The target is a probable Fe(2+)-trafficking protein from Gammaproteobacteria.

Target sequence: MSKIFCKKYQTELDALNIAPVPGEKGQYIKDNYSAKAWSDWLDLQTMLINENQLDLSNKENRKWLNDQMEKYLNNSDYQKPSGYIPQ

Starting minibinder: SLQMLRDIIRQATIAVKFQKQVIKKLSPELAELARKALAKSRALRAQAERELKQGRVPDPKKMLRSGQEVLQAILHIAEKADEEEARRAAQ

Every structure and outcome here is a computer prediction, not a measurement.

What happens when the binder takes Phe18Leu and Arg65Ala? Phe18, in helix 1, rests on target Leu56 and Ser57, while Arg65, in helix 3, hydrogen-bonds to target Ser39 and forms a salt bridge with Asp43.

The variant scores level with the parent (the best design so far), which is replaced only when outscored. Leu18 keeps target Leu56 and Ala65 has no stable partner, suggesting that this salt bridge is dispensable.

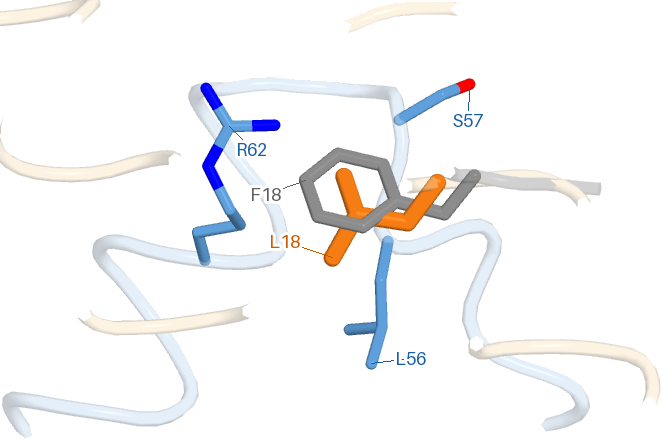
Phe18Leu is shown with the old side chain in gray, the new in orange, and target Leu56, Ser57 and Arg62 in blue. The close-ups each come from a single predicted structure, whose polar contacts are dashed; the text follows the consensus of the predictions, so the two can differ.

How do Arg10His, Ile14Phe and Ala78Gln fare together? Arg10 lies against target Asn50, Ile14 grazes the target around Ile49 and Leu54, and Ala78 meets target Arg62.

The modelled interaction gets weaker. Phe14 settles onto target Ile49, Leu54 and Leu56, but His10 hardly reaches Asn50, and binder Gln21 and Gln72 lose contacts. The added bulk may disturb the fit elsewhere.

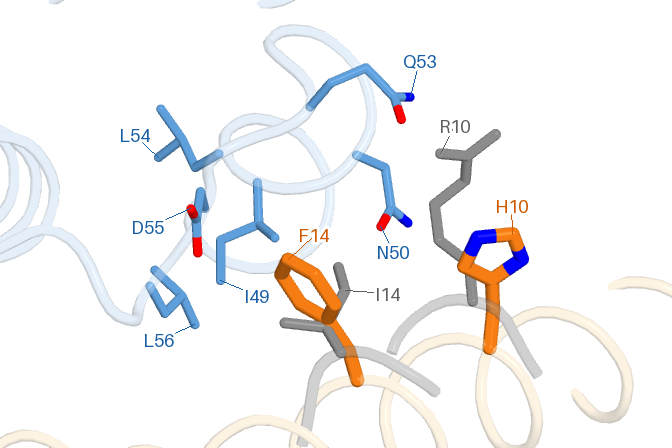
Ile14Phe and Arg10His appear beside target Ile49, Asn50, Leu54 and Leu56.

Binder Asp7 brushes target Asn50, and binder Asp82 touches target Lys59 while pairing with the charge of Arg62. What do Asp7Glu and Asp82Asn do?

They are predicted to be deleterious. Glu7 packs against target Asn50, and Asn82 keeps only a hydrogen bond to Arg62. Removing a negative charge beside basic residues is the likely cost.

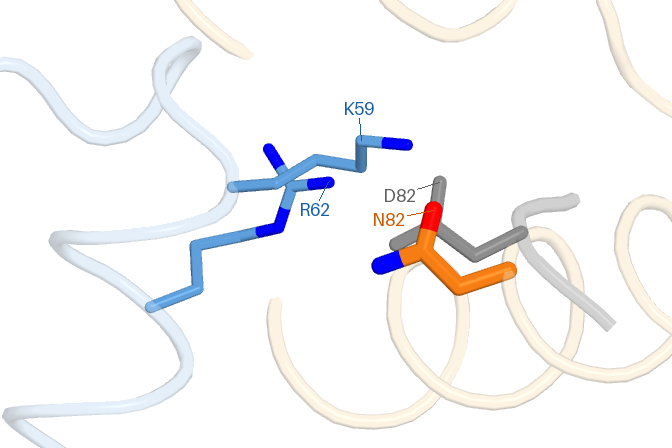
Asp82Asn is drawn with target Lys59 and Arg62.

What follows from Arg10Ser, Gln68Met and Glu79Asp? Arg10 contacts target Asn50, Gln68 hydrogen-bonds to target Asp43, Thr46 and the Leu42 backbone, and Glu79 skims target Lys25.

This variant scores far below the parent and cannot be placed reliably on the target. Methionine cannot reproduce glutamine's hydrogen bonds, a plausible cause that is not tested alone.

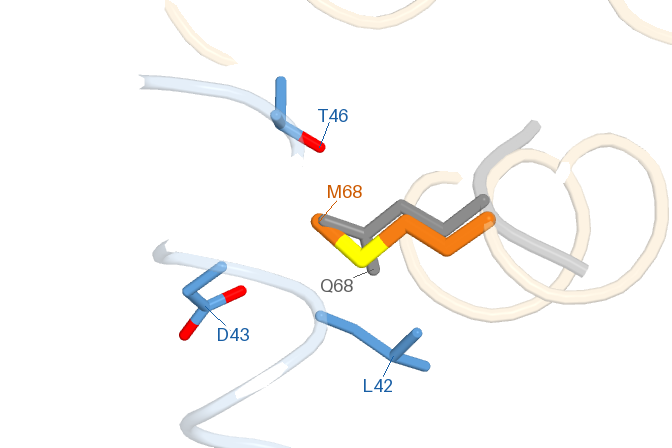
Gln68Met is shown with target Leu42, Asp43 and Thr46.

In binder helix 1, Phe18 covers target Leu56 and Ser57, and Gln21 hydrogen-bonds to that serine. What is the effect of Phe18Tyr with Gln21Leu?

The pair is predicted to be neutral. Both new side chains lean on target Ser57, and binder Arg10 gains a hydrogen bond to target Asn50. The bond to serine appears replaceable.

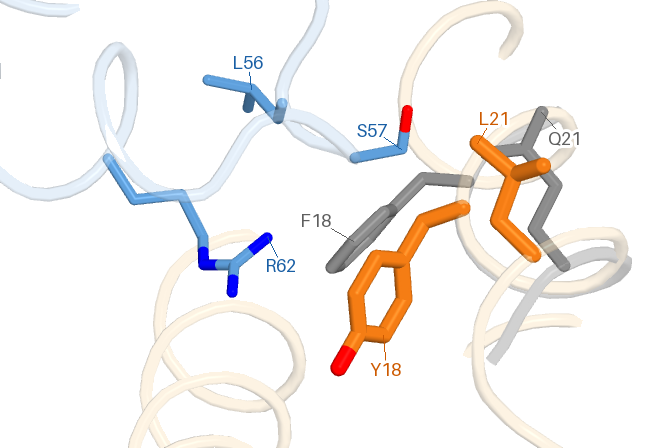
Phe18Tyr and Gln21Leu appear with target Leu56, Ser57 and Arg62.

What about Arg65Phe and Glu79Asn, given that Arg65 bonds to target Ser39 and Asp43 while Glu79 just reaches target Lys25?

Together they score below the parent. Neither new residue holds a contact, and binder Arg10 and Gln21 lose theirs. Since alanine was tolerated at 65, the aromatic ring or the change at 79 seems a likelier cause than the missing salt bridge.

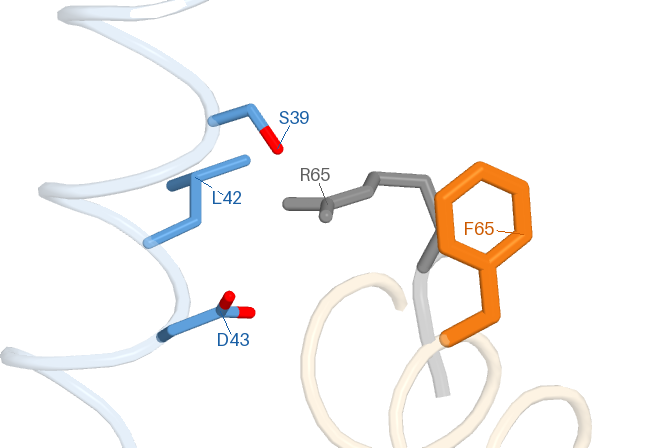
Arg65Phe is drawn beside target Ser39, Leu42 and Asp43.

How does the binder respond to Arg10His, Gln21Leu and Leu75Met? The original residues meet target Asn50, Ser57 and Arg62, respectively.

The modelled interaction is essentially unchanged. His10 and Leu21 keep the same partners, while Met75 turns to target Leu56 and Leu65. Flexible, nonpolar methionine probably trades one adequate fit for another.

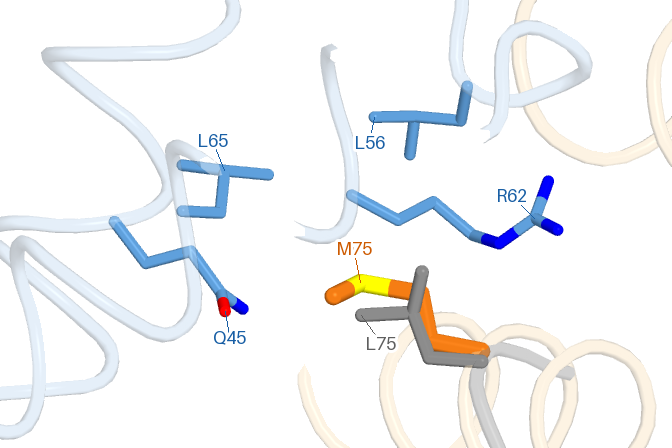
Leu75Met is shown among target Gln45, Leu56, Arg62 and Leu65.

With binder Arg10 against target Asn50 and binder Leu75 against target Arg62, what comes of Arg10Glu and Leu75Val?

The combination is predicted to be deleterious. No dependable bound arrangement emerges, so contacts cannot explain it. The charge reversal could contribute, as could valine's shorter reach and lower preference for helices.

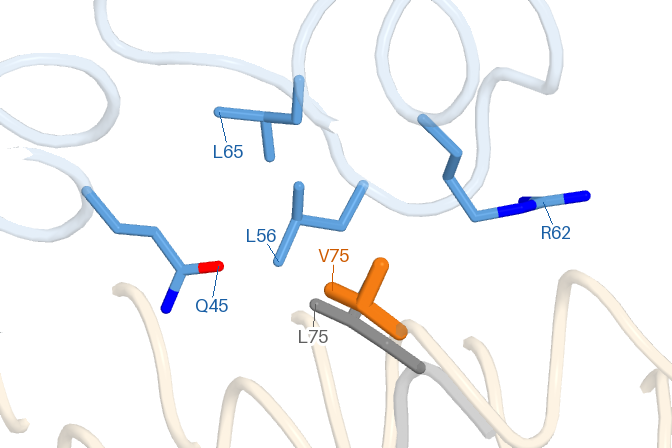
Leu75Val appears with target Gln45, Leu56, Arg62 and Leu65.

Where do Leu75Trp and Glu79Arg leave the design? Leu75 sits on target Arg62, and Glu79 has only a glancing contact with target Lys25.

It scores about the same as the parent. Trp75 spreads across target Arg62, Leu65 and Asn66, and Arg79 reaches target Pro22. There seems to be room for a large ring, though losses at binder Phe18 and Gln21 may offset the gains.

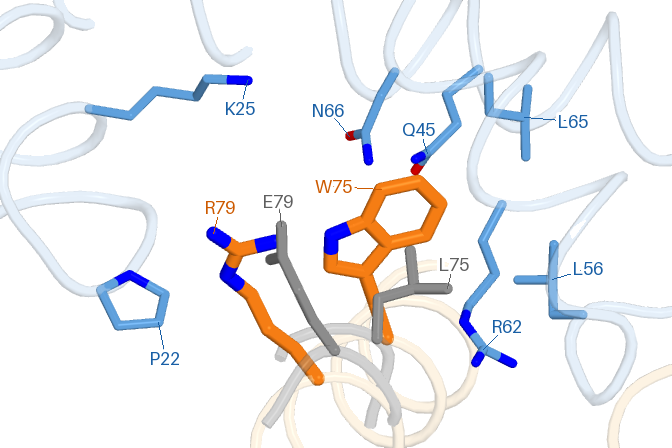
Leu75Trp and Glu79Arg are drawn with target Pro22, Lys25, Arg62, Leu65 and Asn66.

Binder Leu26, in a loop, has no lasting target contact, and Leu64, in helix 3, grazes target Thr46. What do Leu26Met and Leu64His bring?

The modelled interaction gets much stronger, and this variant becomes the parent. His64 hydrogen-bonds to target Asp43 and rests on Thr46, while Met26 stays unengaged. Binder Arg10 moves from target Asn50 to the Gln53 backbone. A polar residue may suit the acidic neighborhood of position 64 better than leucine, but the two mutations are not separated.

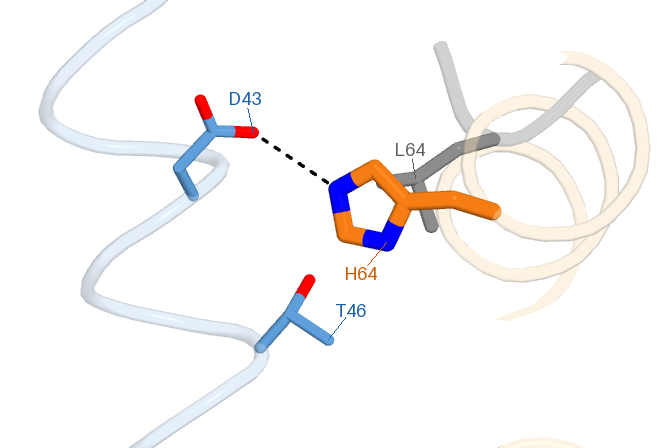
Leu64His is shown with target Asp43 and Thr46.

In this parent, Phe18 touches target Ser57, and Leu71 lies on target Thr46 and Ile49. How do Phe18Trp and Leu71Tyr compare?

They are predicted to be neutral. Both keep those partners, and Tyr71 adds target Leu56 and a hydrogen bond to Asn50. Larger rings apparently fit here without adding a net benefit.

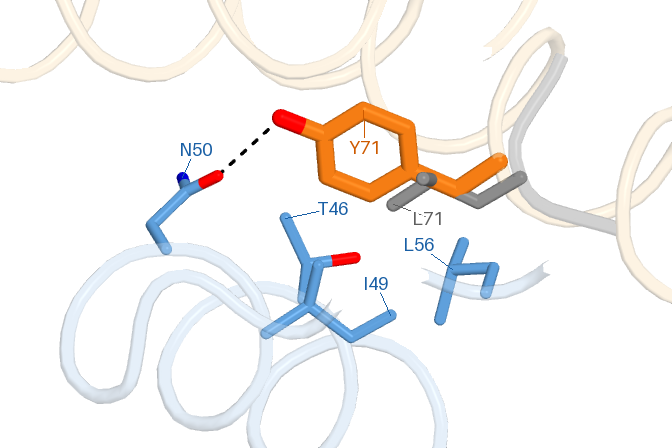
Leu71Tyr appears among target Thr46, Ile49, Asn50 and Leu56.

What if Gln68Asn and Leu75Val shorten two helix 3 side chains? Gln68 hydrogen-bonds to target Asp43, and Leu75 contacts target Leu56 and Arg62.

The modelled interaction gets much weaker. Val75 keeps its neighbors, but Asn68 switches to target Thr46, and binder His64 also loses its bond to target Asp43. Reduced reach may be responsible, or the poorer helix-forming tendency of both replacements.

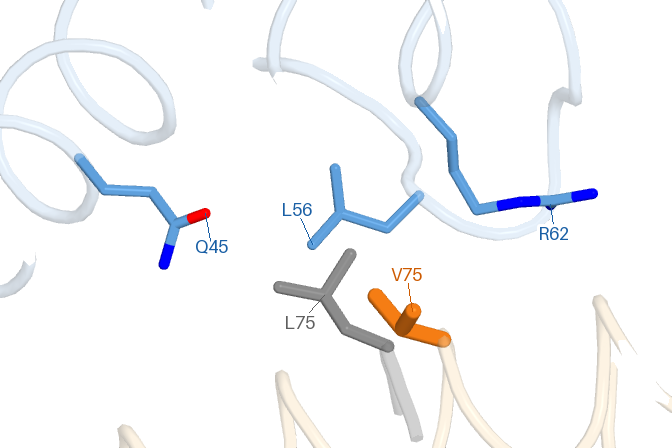
Leu75Val is drawn beside target Gln45, Leu56 and Arg62.

How do Phe18Val and Gln72Asn turn out? Phe18 meets target Ser57, while Gln72 lies against target Leu42 and hydrogen-bonds to Gln45.

The variant scores below the parent. Val18 touches target Leu56, and Asn72 keeps its partners and adds target Trp38. However, the binder shifts and its Arg10 releases target Gln53, perhaps because the shorter side chains seat the helices differently.

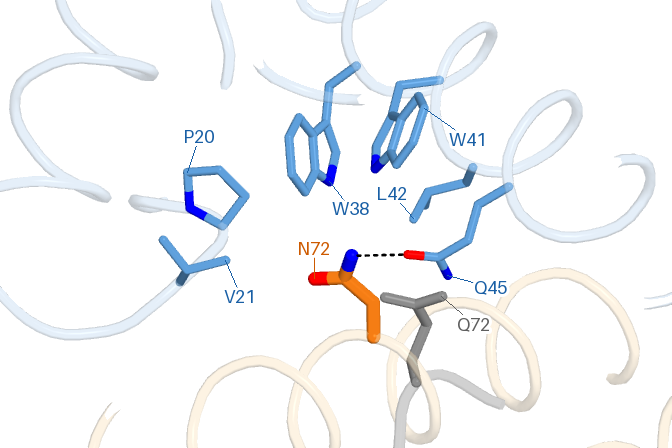
Gln72Asn is shown with target residues including Trp38, Leu42 and Gln45.

What is the result of Arg10Met, Ile74Glu and Ala78Lys? Arg10 bonds to the backbone of target Gln53, Ile74 rests on target Leu56, and Ala78 sits against target Arg62.

The set is predicted to be strongly deleterious. Met10 and Glu74 find no steady partners and helix 1 sheds further contacts, although Lys78 touches target Leu56, Ser57 and Arg62. An acid facing leucine, a lysine beside arginine and the lost backbone bond could each contribute.

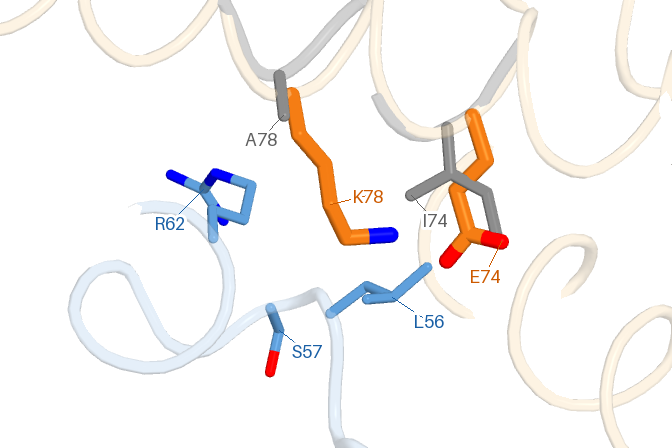
Ala78Lys and Ile74Glu appear with target Leu56, Ser57 and Arg62.

Binder Arg10 and Gln11 hydrogen-bond to the target backbone at Gln53 and Leu54, respectively, and Gln11 also touches target Ile49. What happens with Arg10Tyr and Gln11Glu?

The result scores far below the parent. Tyr10 lies across target Ile49, Asn50 and Gln53, Glu11 bonds to target Thr46, and the binder changes position. The target loop probably favors long hydrogen-bond donors, a role that charged glutamate cannot fill.

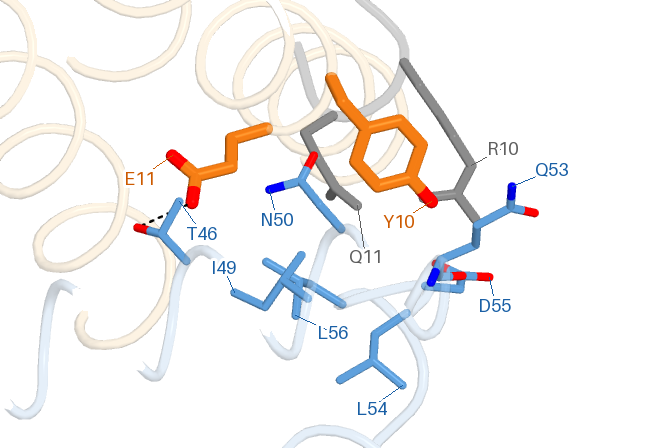
Arg10Tyr and Gln11Glu are drawn with target Thr46, Ile49, Asn50, Gln53 and Leu54.

What do His64Asn and His76Lys do, when His64 engages target Asp43 and Thr46 and His76 skims target Pro22?

The modelled interaction holds steady. Asn64 only brushes those partners, and Lys76 has no stable contact. This suggests that the earlier gain owes less to histidine's hydrogen bond than to removing leucine at 64, or to Met26.

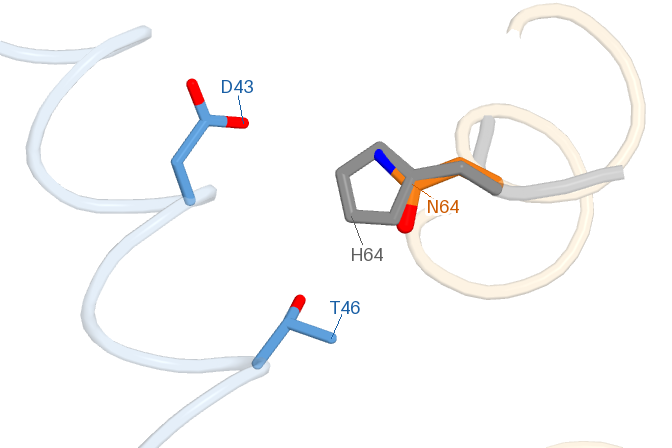
His64Asn is shown beside target Asp43 and Thr46.

How do Ile14Lys and Asp82Tyr fare? Ile14 packs against target Asp55, while Asp82 touches target Lys59 and forms a salt bridge with Arg62.

They are predicted to be highly deleterious. Tyr82 retains target Lys59 but loses the bridge. Lys14 bonds to the target Leu54 backbone, while binder Arg10 and Gln11 lose their bonds to that loop. Either disruption could account for the drop.

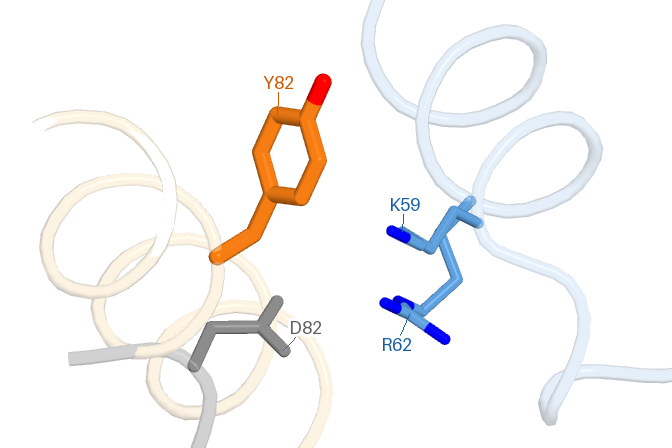
Asp82Tyr appears with target Lys59 and Arg62.

In binder helix 3, Ile74 meets target Leu56, His76 scarcely reaches target Pro22, and Lys80 has no regular partner. What follows from Ile74Met, His76Phe and Lys80Met?

This variant scores above the parent and takes its place. Met74 spans target Leu56 and Ser57, Phe76 covers target Pro20, Val21 and Pro22, and Met80 joins it on Pro22. Burying this nonpolar loop likely helps, though no single mutation can be credited.

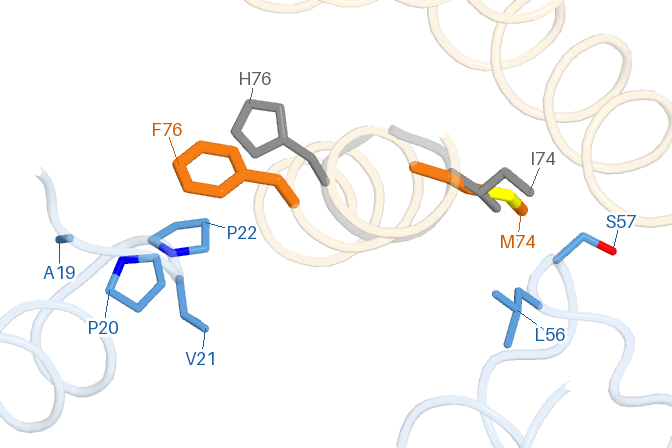
His76Phe and Ile74Met are drawn with target Pro20, Val21, Pro22, Leu56 and Ser57.

What comes of Leu71Met, Gln72Tyr and Asp82Leu? Leu71 now rests on target Ile49, Gln72 on target Leu42, and Asp82 still engages target Lys59 and Arg62.

The modelled interaction gets far weaker. Tyr72 contacts target Pro20, Trp38 and Leu42, but Met71 merely grazes Gln45. Leu82 lies against target Lys59 and Lys63 with no salt bridge. The missing charge is again a suspect, alongside poorer packing at 71.

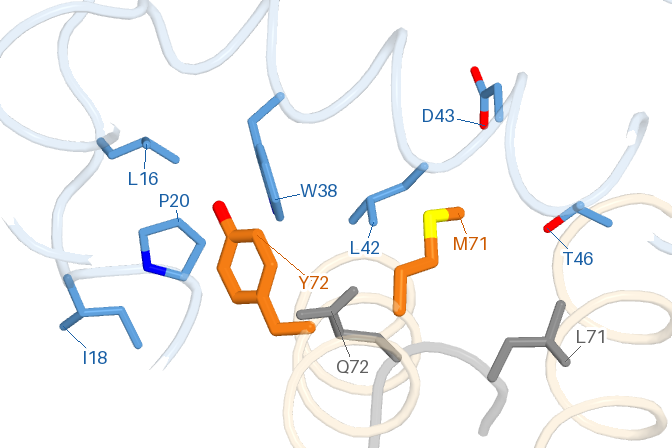
Gln72Tyr and Leu71Met are shown with target Pro20, Trp38, Leu42 and Thr46.

The best design carries Leu26Met, Leu64His, Ile74Met, His76Phe and Lys80Met. It scores far above the starting binder, and its interface is predicted with confidence.

Final sequence: SLQMLRDIIRQATIAVKFQKQVIKKMSPELAELARKALAKSRALRAQAERELKQGRVPDPKKMHRSGQEVLQAMLFIAEMADEEEARRAAQ

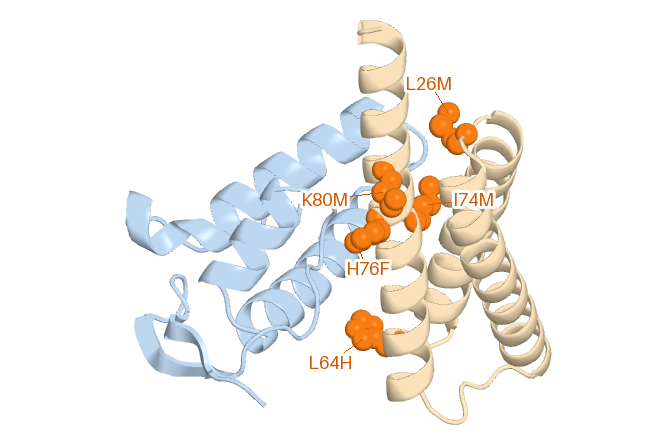
The final complex shows the target in pale blue and the binder in pale orange, with mutated side chains as orange spheres.

For this target, the predictions favor a binder whose helix 3 combines nonpolar packing with polar anchors. Phe76 and Met80 cover the target loop from Pro20 to Pro22, while Leu71, Met74 and Leu75 cover target Ile49 and Leu56. Gln68 and a polar residue at 64 face target Asp43, Gln72 lies on target Leu42, and Asp82 pairs with target Arg62. In helix 1, the donors Arg10 and Gln11 hold the target backbone at Gln53 and Leu54, whereas position 18 accepts several sizable side chains.

The predictions disfavor removing the acid at 82, replacing Gln68, shortening Leu75 to valine, and introducing glutamate at 10, 11 or 74 or lysine at 14 or 78. Each warning is inferred from combined mutations. Added packing appears most useful where it covers nonpolar target surface and leaves the polar anchors in place.